Designing a Minibinder Against a YtzH-like Protein

The site on this YtzH-like protein from Sporolactobacillaceae poses a problem of mixed chemistry. Leucine side chains lie among acidic, basic and polar groups on a largely helical surface. A binder has to cover the hydrocarbon while leaving the neighbouring charges in contact with water or a suitable partner.

The target sequence is: MSLTANDRLNLIKDILRTHHLDGAASSSEYQQLYRTAQTLINDSNEQVTNANETLQAISDYSAKGMSLSGYDDHITENKDNLNSWLQTLNHNHPSKGWFAQRL

The starting binder, 76 residues long, is: DAFSVEEAVETLRSLLERARAAFPGDPRARKLIDAIAKLVAAAEEVYRRGASPGKDKPIRRSFRSARLEVLEILDQ

Predicted starting complex, target first:
Amino acid sequence: MSLTANDRLNLIKDILRTHHLDGAASSSEYQQLYRTAQTLINDSNEQVTNANETLQAISDYSAKGMSLSGYDDHITENKDNLNSWLQTLNHNHPSKGWFAQRL
Amino acid sequence: DAFSVEEAVETLRSLLERARAAFPGDPRARKLIDAIAKLVAAAEEVYRRGASPGKDKPIRRSFRSARLEVLEILDQ
């Protein structure tokens, strides 16, 4: 049994929250973001149809992150994008995460 | 709006139960049972003292790391 689409969306949200709120990333997080976003894009799931542009942007962000040796500038350059992507995913797929969003 | 240890533990244990059912021979699941127990104990100590936002950051990272490991088992 594999991850559901809901599981994959929650994983993406949790990793993006880490990057946005904590300003910290790892290579494994970028790899998992990339793989998970690509899986959702390729599955043509009805729950993610309106989020495909956002998932593609997250995939591109993740691919770039995997190629880097340090992540601070990449996170800083994408700070507004991270927030916008989270807002889009929360609107299209509202779900409770482990971590309440804090300003 | 604060981090909820109870919700994080419930989520981790639910996901780990799914991973154990799907991949019963995977040794990472046993390691994660022990790691989650230690993480819960550490989290209860931090939050019993009335955690501030900055003091719970290592705990939040540890829960996210544990979730990542469980999801890798499920995604194999």
């Amino acid at each position: 049994m594999s991850l559901t689409a809901n599981d994959r969306l929650n994983l993406i949200k949790d990793i993006l929250r880490t990057h946005h709120l904590d300003g910290a990333a790892s290579s494994s997080e970028y790899q998992q973001l990339y793989r998970t976003a690509q899986t959702l894009i390729n599955d043509s799931n009805e729950q993610v149809t309106n989020a495909n542009e956002t998932l593609q942007a997250i995939s591109d962000y993740s691919a770039k992150g995997m190629s880097l040796s340090g992540y601070d500038d990449h996170i800083t350059e994408n700070k507004d994008n991270l927030n916008s992507w989270l807002q889009t995913l929360n609107h299209n797929h509202p779900s409770k995460g482990w971590f309440a969003q804090r300003l | 709006d604060a981090f909820s240890v109870e919700e994080a533990v419930e989520t981790l244990r639910s996901l780990l139960e799914r991973a154990r059912a799907a991949f019963p021979g995977d040794p990472r699941a046993r390691k994660l049972i022990d790691a989650i127990a230690k993480l819960v104990a550490a989290a209860e100590e931090v939050y019993r003292r009335g955690a501030s936002p900055g003091k719970d950051k290592p705990i939040r990272r540890s829960f996210r790391s544990a979730r990542l490991e469980v999801l890798e088992i499920l995604d194999q």

All structures here are models, and calculation rather than experiment decides whether a substitution strengthens binding, weakens it or leaves it alone.

At the start, the binder's third helix supplies most of the interface. Its R60 and R64 form salt bridges with target D22, and R67 forms one with target D14. Farther along, L71 and L74 meet target L11 and L3, respectively. From the first helix, binder R18 pairs with target D7. Every substitution below is in the binder and is made on the best design so far.

The first round combines F3H and R67K, and the variant underperforms in silico. Binder F3, in the N-terminal loop, lay against target F99, while R67 paired with target D14 and rested against W98. Histidine is more polar than phenylalanine, and lysine keeps arginine's charge without its flat guanidinium group. Either change could matter, but the variant cannot be placed reliably on the target, so its contacts are unknown.

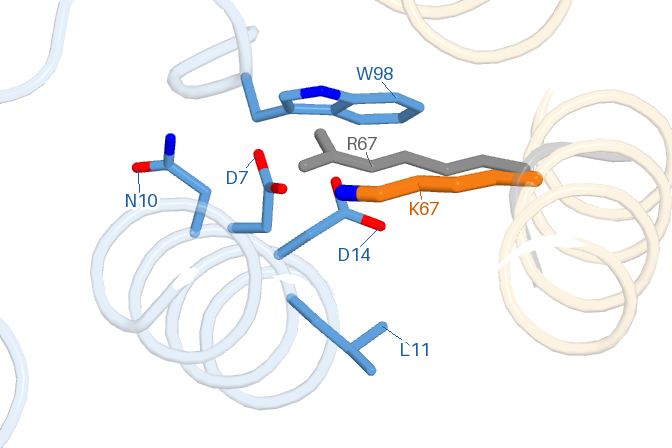
R67K near target D7, L11, D14 and W98, with the old side chain in gray, the new one in orange and target residues in blue. Here and below, any dashes link polar atoms that lie close in one sampled model; the description keeps to bonds found in a majority of the models.

The second round makes R28E, which is predicted to be very harmful. R28 sits in the binder's second helix with no lasting target contact, yet reversing its charge leaves no dependable binding mode. The contacts do not explain this, although an effect on the fold or overall charge is possible.

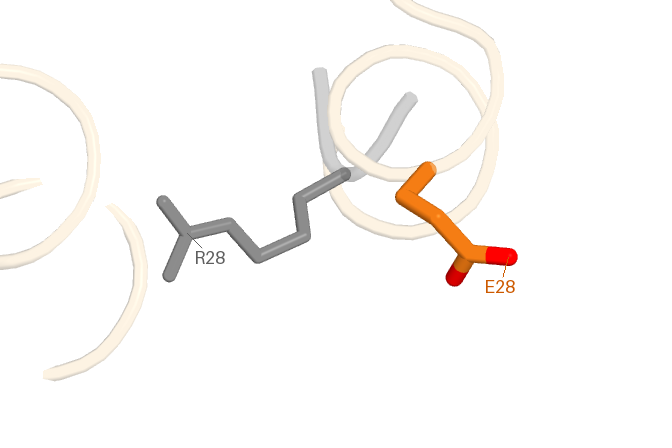
R28E, with the variant laid onto the earlier design's pose and no target residue close enough to draw.

With R18H and R67D, the third round underperforms badly in silico. The two arginines paired with target D7 and D14, and without them the binder's position becomes uncertain. Histidine is mostly neutral, and aspartate would bring a negative charge close to D14. Poorer charge matching is a likely cause, though the two effects cannot be separated.

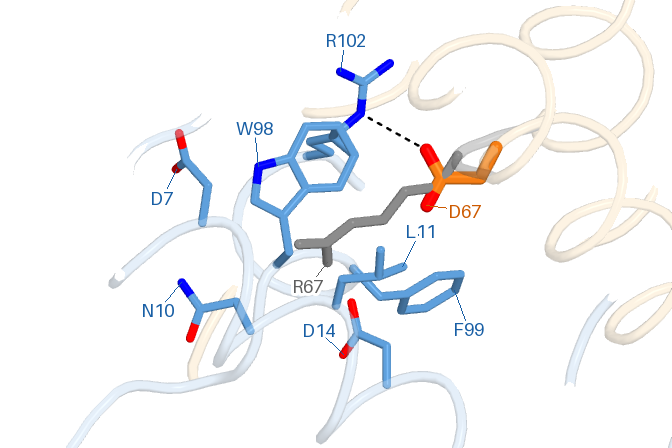
R67D with target residues including D7, L11, D14 and W98.

The fourth round pairs R18F with R64K, a combination predicted to be strongly harmful. The model again settles on no clear arrangement. Phenylalanine cannot replace the salt bridge to target D7. Lysine may also struggle to imitate binder R64, whose branched tip allows several interactions and which both hydrogen-bonded to target T18 and paired with D22.

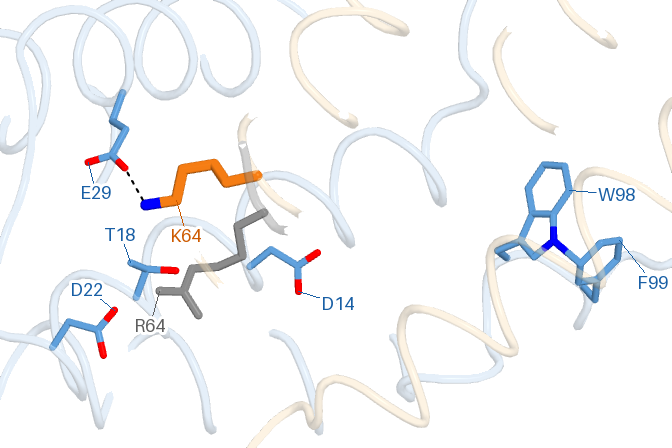
R64K with target residues including T18, D22, E29 and F99.

The fifth round introduces R67H and L71F, and this variant outperforms the start by a wide margin in silico. H67 trades the salt bridge to target D14 for a hydrogen bond, stays against W98 and now touches L11. Where binder L71 met only target L11, F71 also reaches L3, D7, R8 and Q32. The binder's N-terminus gains contacts too, including a backbone hydrogen bond from S4 to target W98. The two rings, about a helical turn apart, plausibly cover the patch around L11 more fully while still giving D14 a partner. Neither can be credited alone, and both are carried forward in the best design so far.

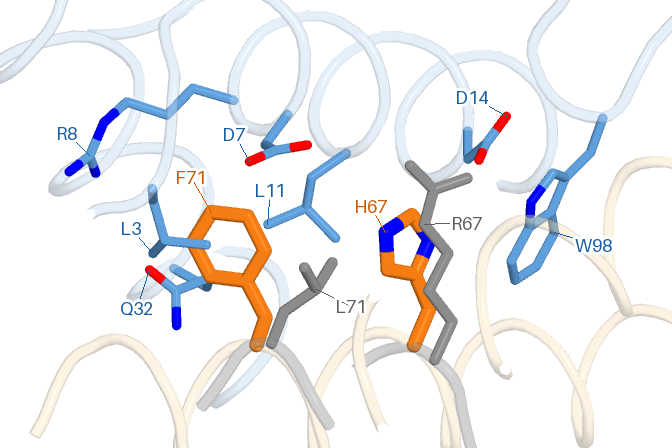
R67H and L71F with target L3, D7, R8, L11, D14, Q32 and W98.

The sixth round tries R18Y, and the prediction is that it is very harmful. Binder R18 paired with target D7 and hydrogen-bonded to the backbone of S2, whereas tyrosine keeps no stable contact. The binder moves and loses the link between its S4 and target W98. This isolated substitution suggests that R18 helps anchor the first helix in a way that a neutral ring cannot.

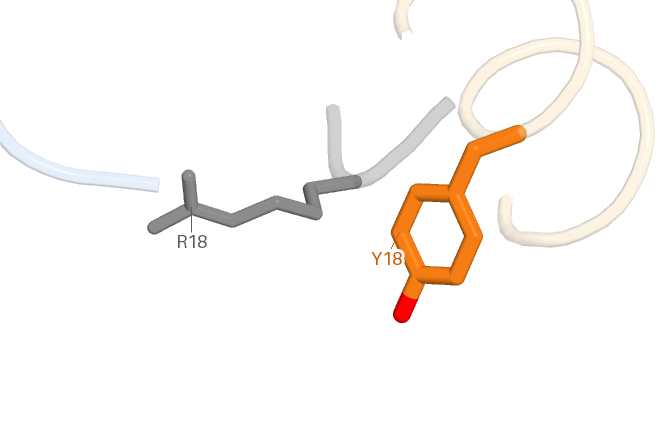
R18Y, with the old binder laid onto the new pose and no target residue close enough to draw.

E72W, in the seventh round, is predicted to be harmless but brings no gain. In the third helix, E72 only grazed target Q32, and tryptophan only grazes R35. Binder H67 loses its hydrogen bond to target D14, and F71 its contact with Q32, with no clear cost. The large ring apparently finds little to cover at this edge, and E72 is kept.

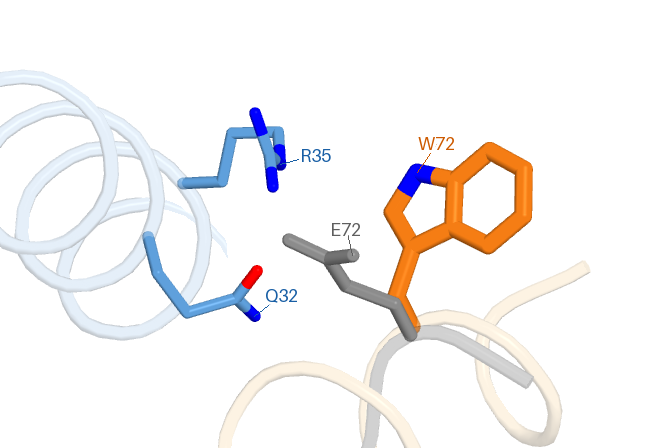
E72W beside target Q32 and R35.

In the eighth round, A22G with R60K heavily underperforms in silico. Binder A22, in the first helix, touched target M1, while R60 paired with target D22 and lay against L21 and F99. The variant has no trustworthy placement. Glycine could loosen the helix, or lysine could fit the acidic site less well than arginine.

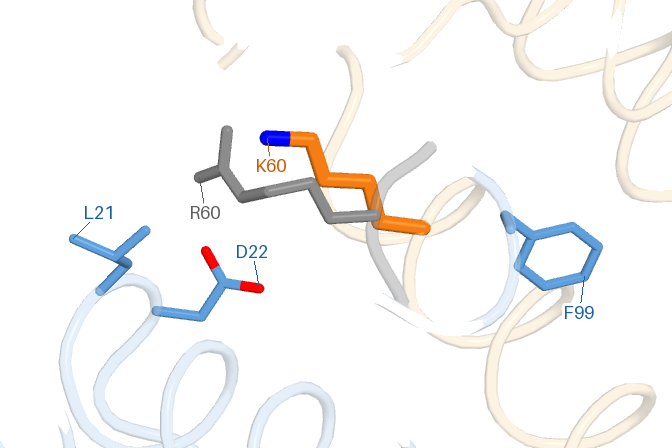
R60K near target L21, D22 and F99.

The ninth round makes L74F and performs about as well as the best design so far in silico. Near the end of the third helix, phenylalanine keeps leucine's contact with target L3 and adds S2. Other contacts come and go, with binder D75 leaving target L3 and hydrogen-bonding to Q32. The position seems to accept a larger hydrophobic group without benefiting, so L74 stays.

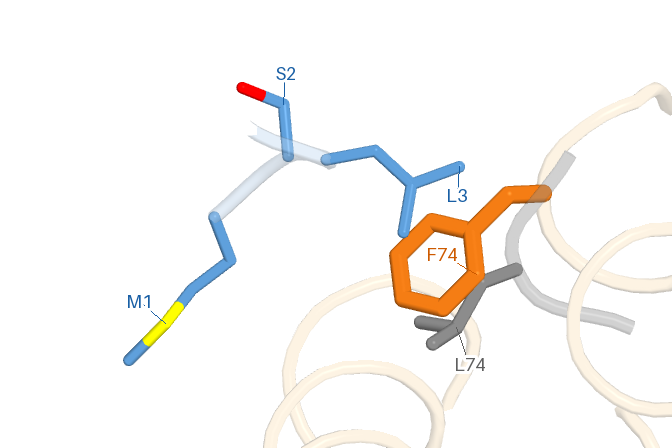
L74F beside target M1, S2 and L3.

The tenth round makes K57R, which is predicted to be helpful. In the third helix, both lysine and arginine lie against target D22 and hydrogen-bond to its backbone. Meanwhile binder D1 and F3 lose their contacts with target F99, and F3 also leaves W98. Arginine may offer a better hydrogen-bonding geometry, but the contacts do not account for the gain. R57 joins H67 and F71 in the best design so far.

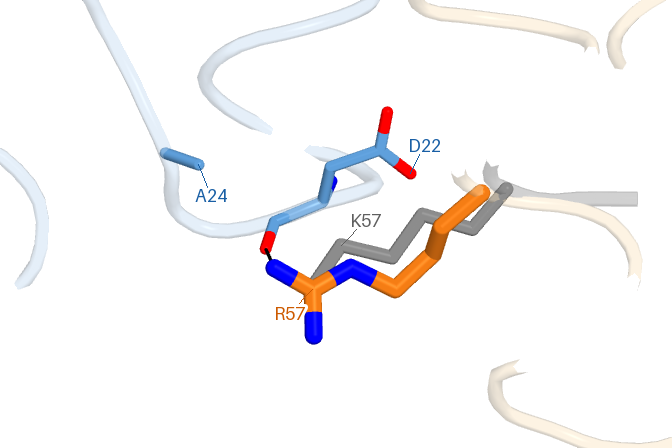
K57R near target D22 and A24.

A66S and L74V make up the eleventh round, and together they underperform severely in silico. Position 66, in the third helix, has no persistent target contact before or after. V74 still touches target L3, but the binder shifts, separating its D75 from L3 and its R18 from the target S2 backbone. Serine and valine both favor helices less than the residues they replace, so either may disturb this one.

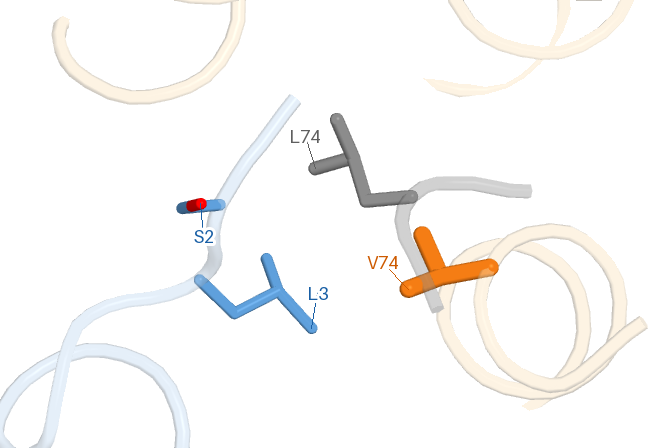
L74V beside target S2 and L3.

The twelfth round combines T11N with L74V and is predicted to be highly harmful. In the first helix, T11 no longer had a regular target partner, and N11 now meets target N10. Although V74 retains target L3, the binder is displaced, so that F71 loses L3 and R18 loses its hydrogen bond to S2. Valine's shorter reach may contribute, but it has again been tested only alongside another substitution.

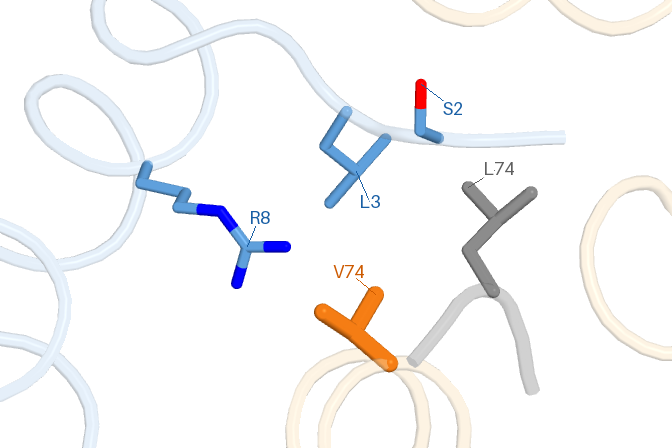
L74V near target S2, L3 and R8.

For the thirteenth round, R57P with F71L, the computed result is a large loss, and no credible complex emerges. Proline cannot supply the side-chain hydrogen bond to target D22 and tends to distort helices. Leucine restores the starting residue at position 71, removing the ring that spanned target L3, R8, L11 and Q32. Both ends of the contact helix change, so the cause is unresolved.

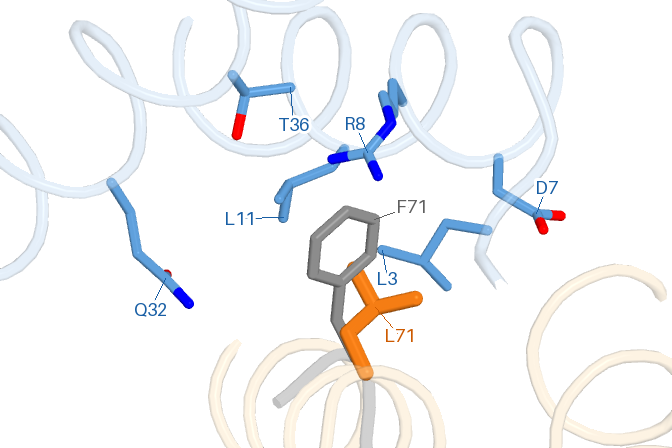
F71L with target residues including L3, R8, L11 and Q32.

The fourteenth round tests T11N alone, which is predicted to be very harmful. Where threonine had no lasting contact, asparagine merely brushes target K96. The binder shifts, its F3 settles against target K96, G97 and W98, and its R18 and D75 lose their contacts with target S2 and L3, respectively. T11 may therefore help position the first helix indirectly. This substitution could explain the twelfth round without any effect from L74V.

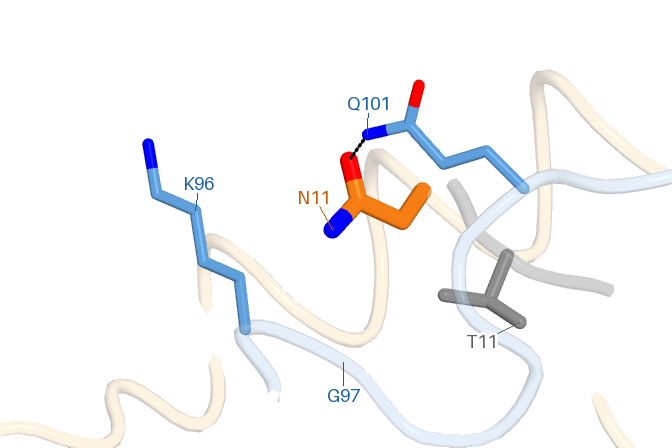
T11N near target K96, G97 and Q101, with the old binder laid onto the new pose.

With L74E, the fifteenth round underperforms greatly in silico. Glutamate still touches target L3, but binder D75 no longer does, and renewed contacts with target W98 do not compensate. A carboxylate probably suits a leucine neighbour poorly, since it sheds water without gaining a charged partner. That fits the tolerance for phenylalanine here.

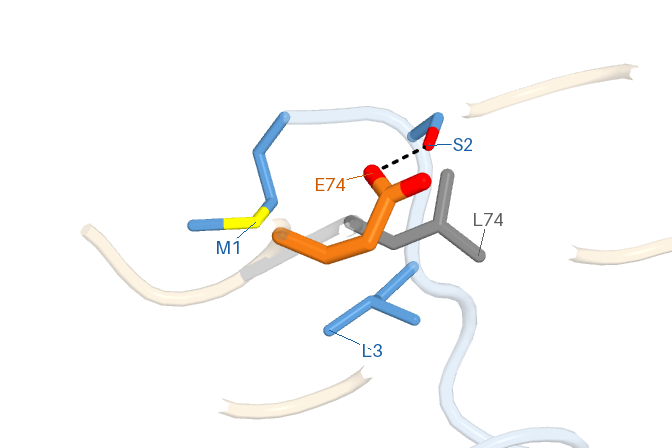
L74E beside target M1, S2 and L3.

The sixteenth round, R18K with E69G, is predicted to be harmful. K18 keeps the salt bridge to target D7 and touches M1, but lacks arginine's hydrogen bond to the S2 backbone. Binder position 69 has no stable target contact in either form, although glycine could weaken the third helix, where F71 loses target Q32. Either substitution may be responsible.

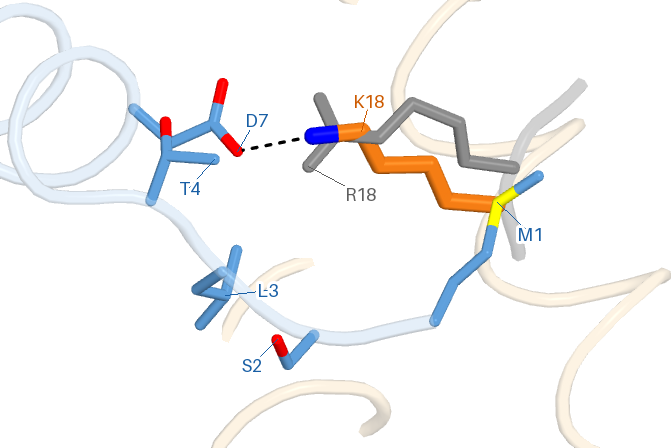
R18K with target M1, S2, L3, T4 and D7.

L15R accompanies R18K in the seventeenth round, and the pair underperforms by a wide margin in silico. In the first helix, L15 only just reached target D7, whereas R15 forms a salt bridge with it and hydrogen-bonds to Q101. K18, however, holds no regular contact, and the binder shifts. Pairing with D7 from another position apparently does not replace what R18 provides.

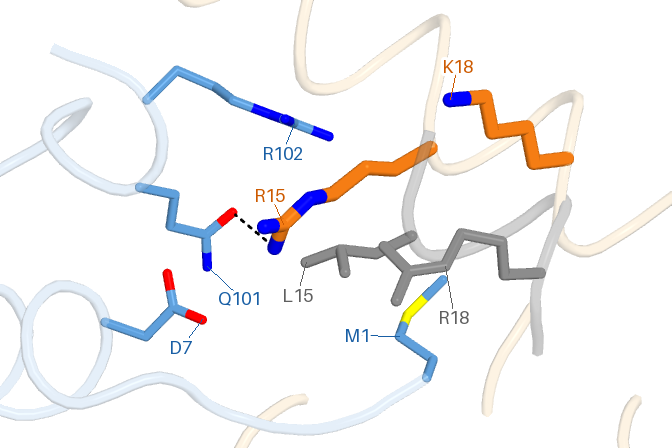
L15R and R18K with target M1, D7, Q101 and R102, the old binder laid onto the new pose.

The eighteenth round makes F71R, predicted to be severely harmful. Phenylalanine sat among target L3, R8, L11 and Q32, and with arginine the model finds no reliable fit. A positive charge beside two leucines and another arginine is probably unfavorable, which supports a hydrophobic role for this position.

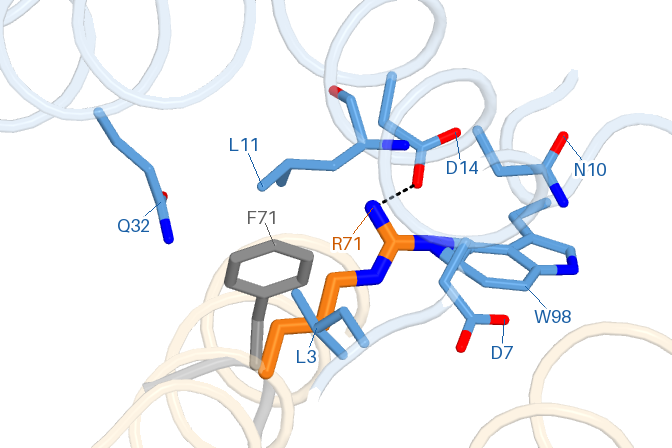
F71R with target residues including L3, L11, D14 and Q32.

The best design overall comes from the tenth round and carries K57R, R67H and L71F. It far outperforms the start in silico, and its interface is predicted with confidence.

Its sequence is: DAFSVEEAVETLRSLLERARAAFPGDPRARKLIDAIAKLVAAAEEVYRRGASPGKDRPIRRSFRSAHLEVFEILDQ

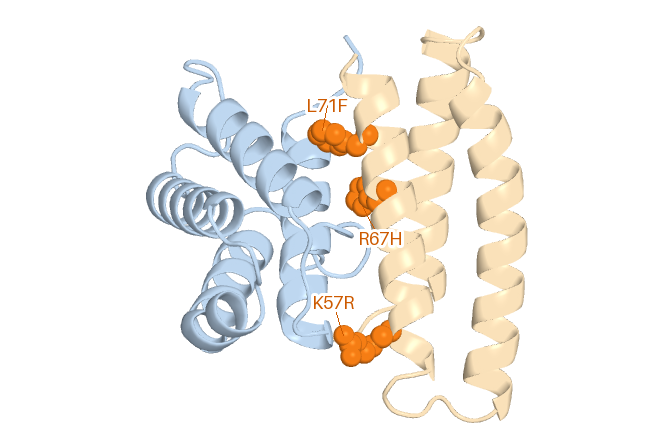
The final complex, with the target in pale blue, the binder in pale orange and side chains that differ from the start as orange spheres.

The predictions favor a binder whose third helix covers the target's leucines and answers the acidic groups beside them. Binder F71 spans target L3 and L11, L68 meets L11 and I15, and position 74 suits leucine or phenylalanine against L3. H67, selected together with F71, offers a ring to target L11 and a hydrogen bond to D14. Arginines carry the main polar contacts: binder R57 and R60 at target D22, R64 at T18 and E29, and R18 at D7 and the S2 backbone. Contacts with target W98 and F99 appear dispensable in the final design.

The models disfavor arginine at binder position 71, glutamate at 74 and tyrosine at 18, and every variant that replaced an interface arginine with lysine fared worse, though always with a second substitution. Extra bulk at 72 or 74 brings no predicted gain. Binder T11 and R28 are also best retained, since substitutions there are predicted to be costly even though neither holds a steady contact in the final interface.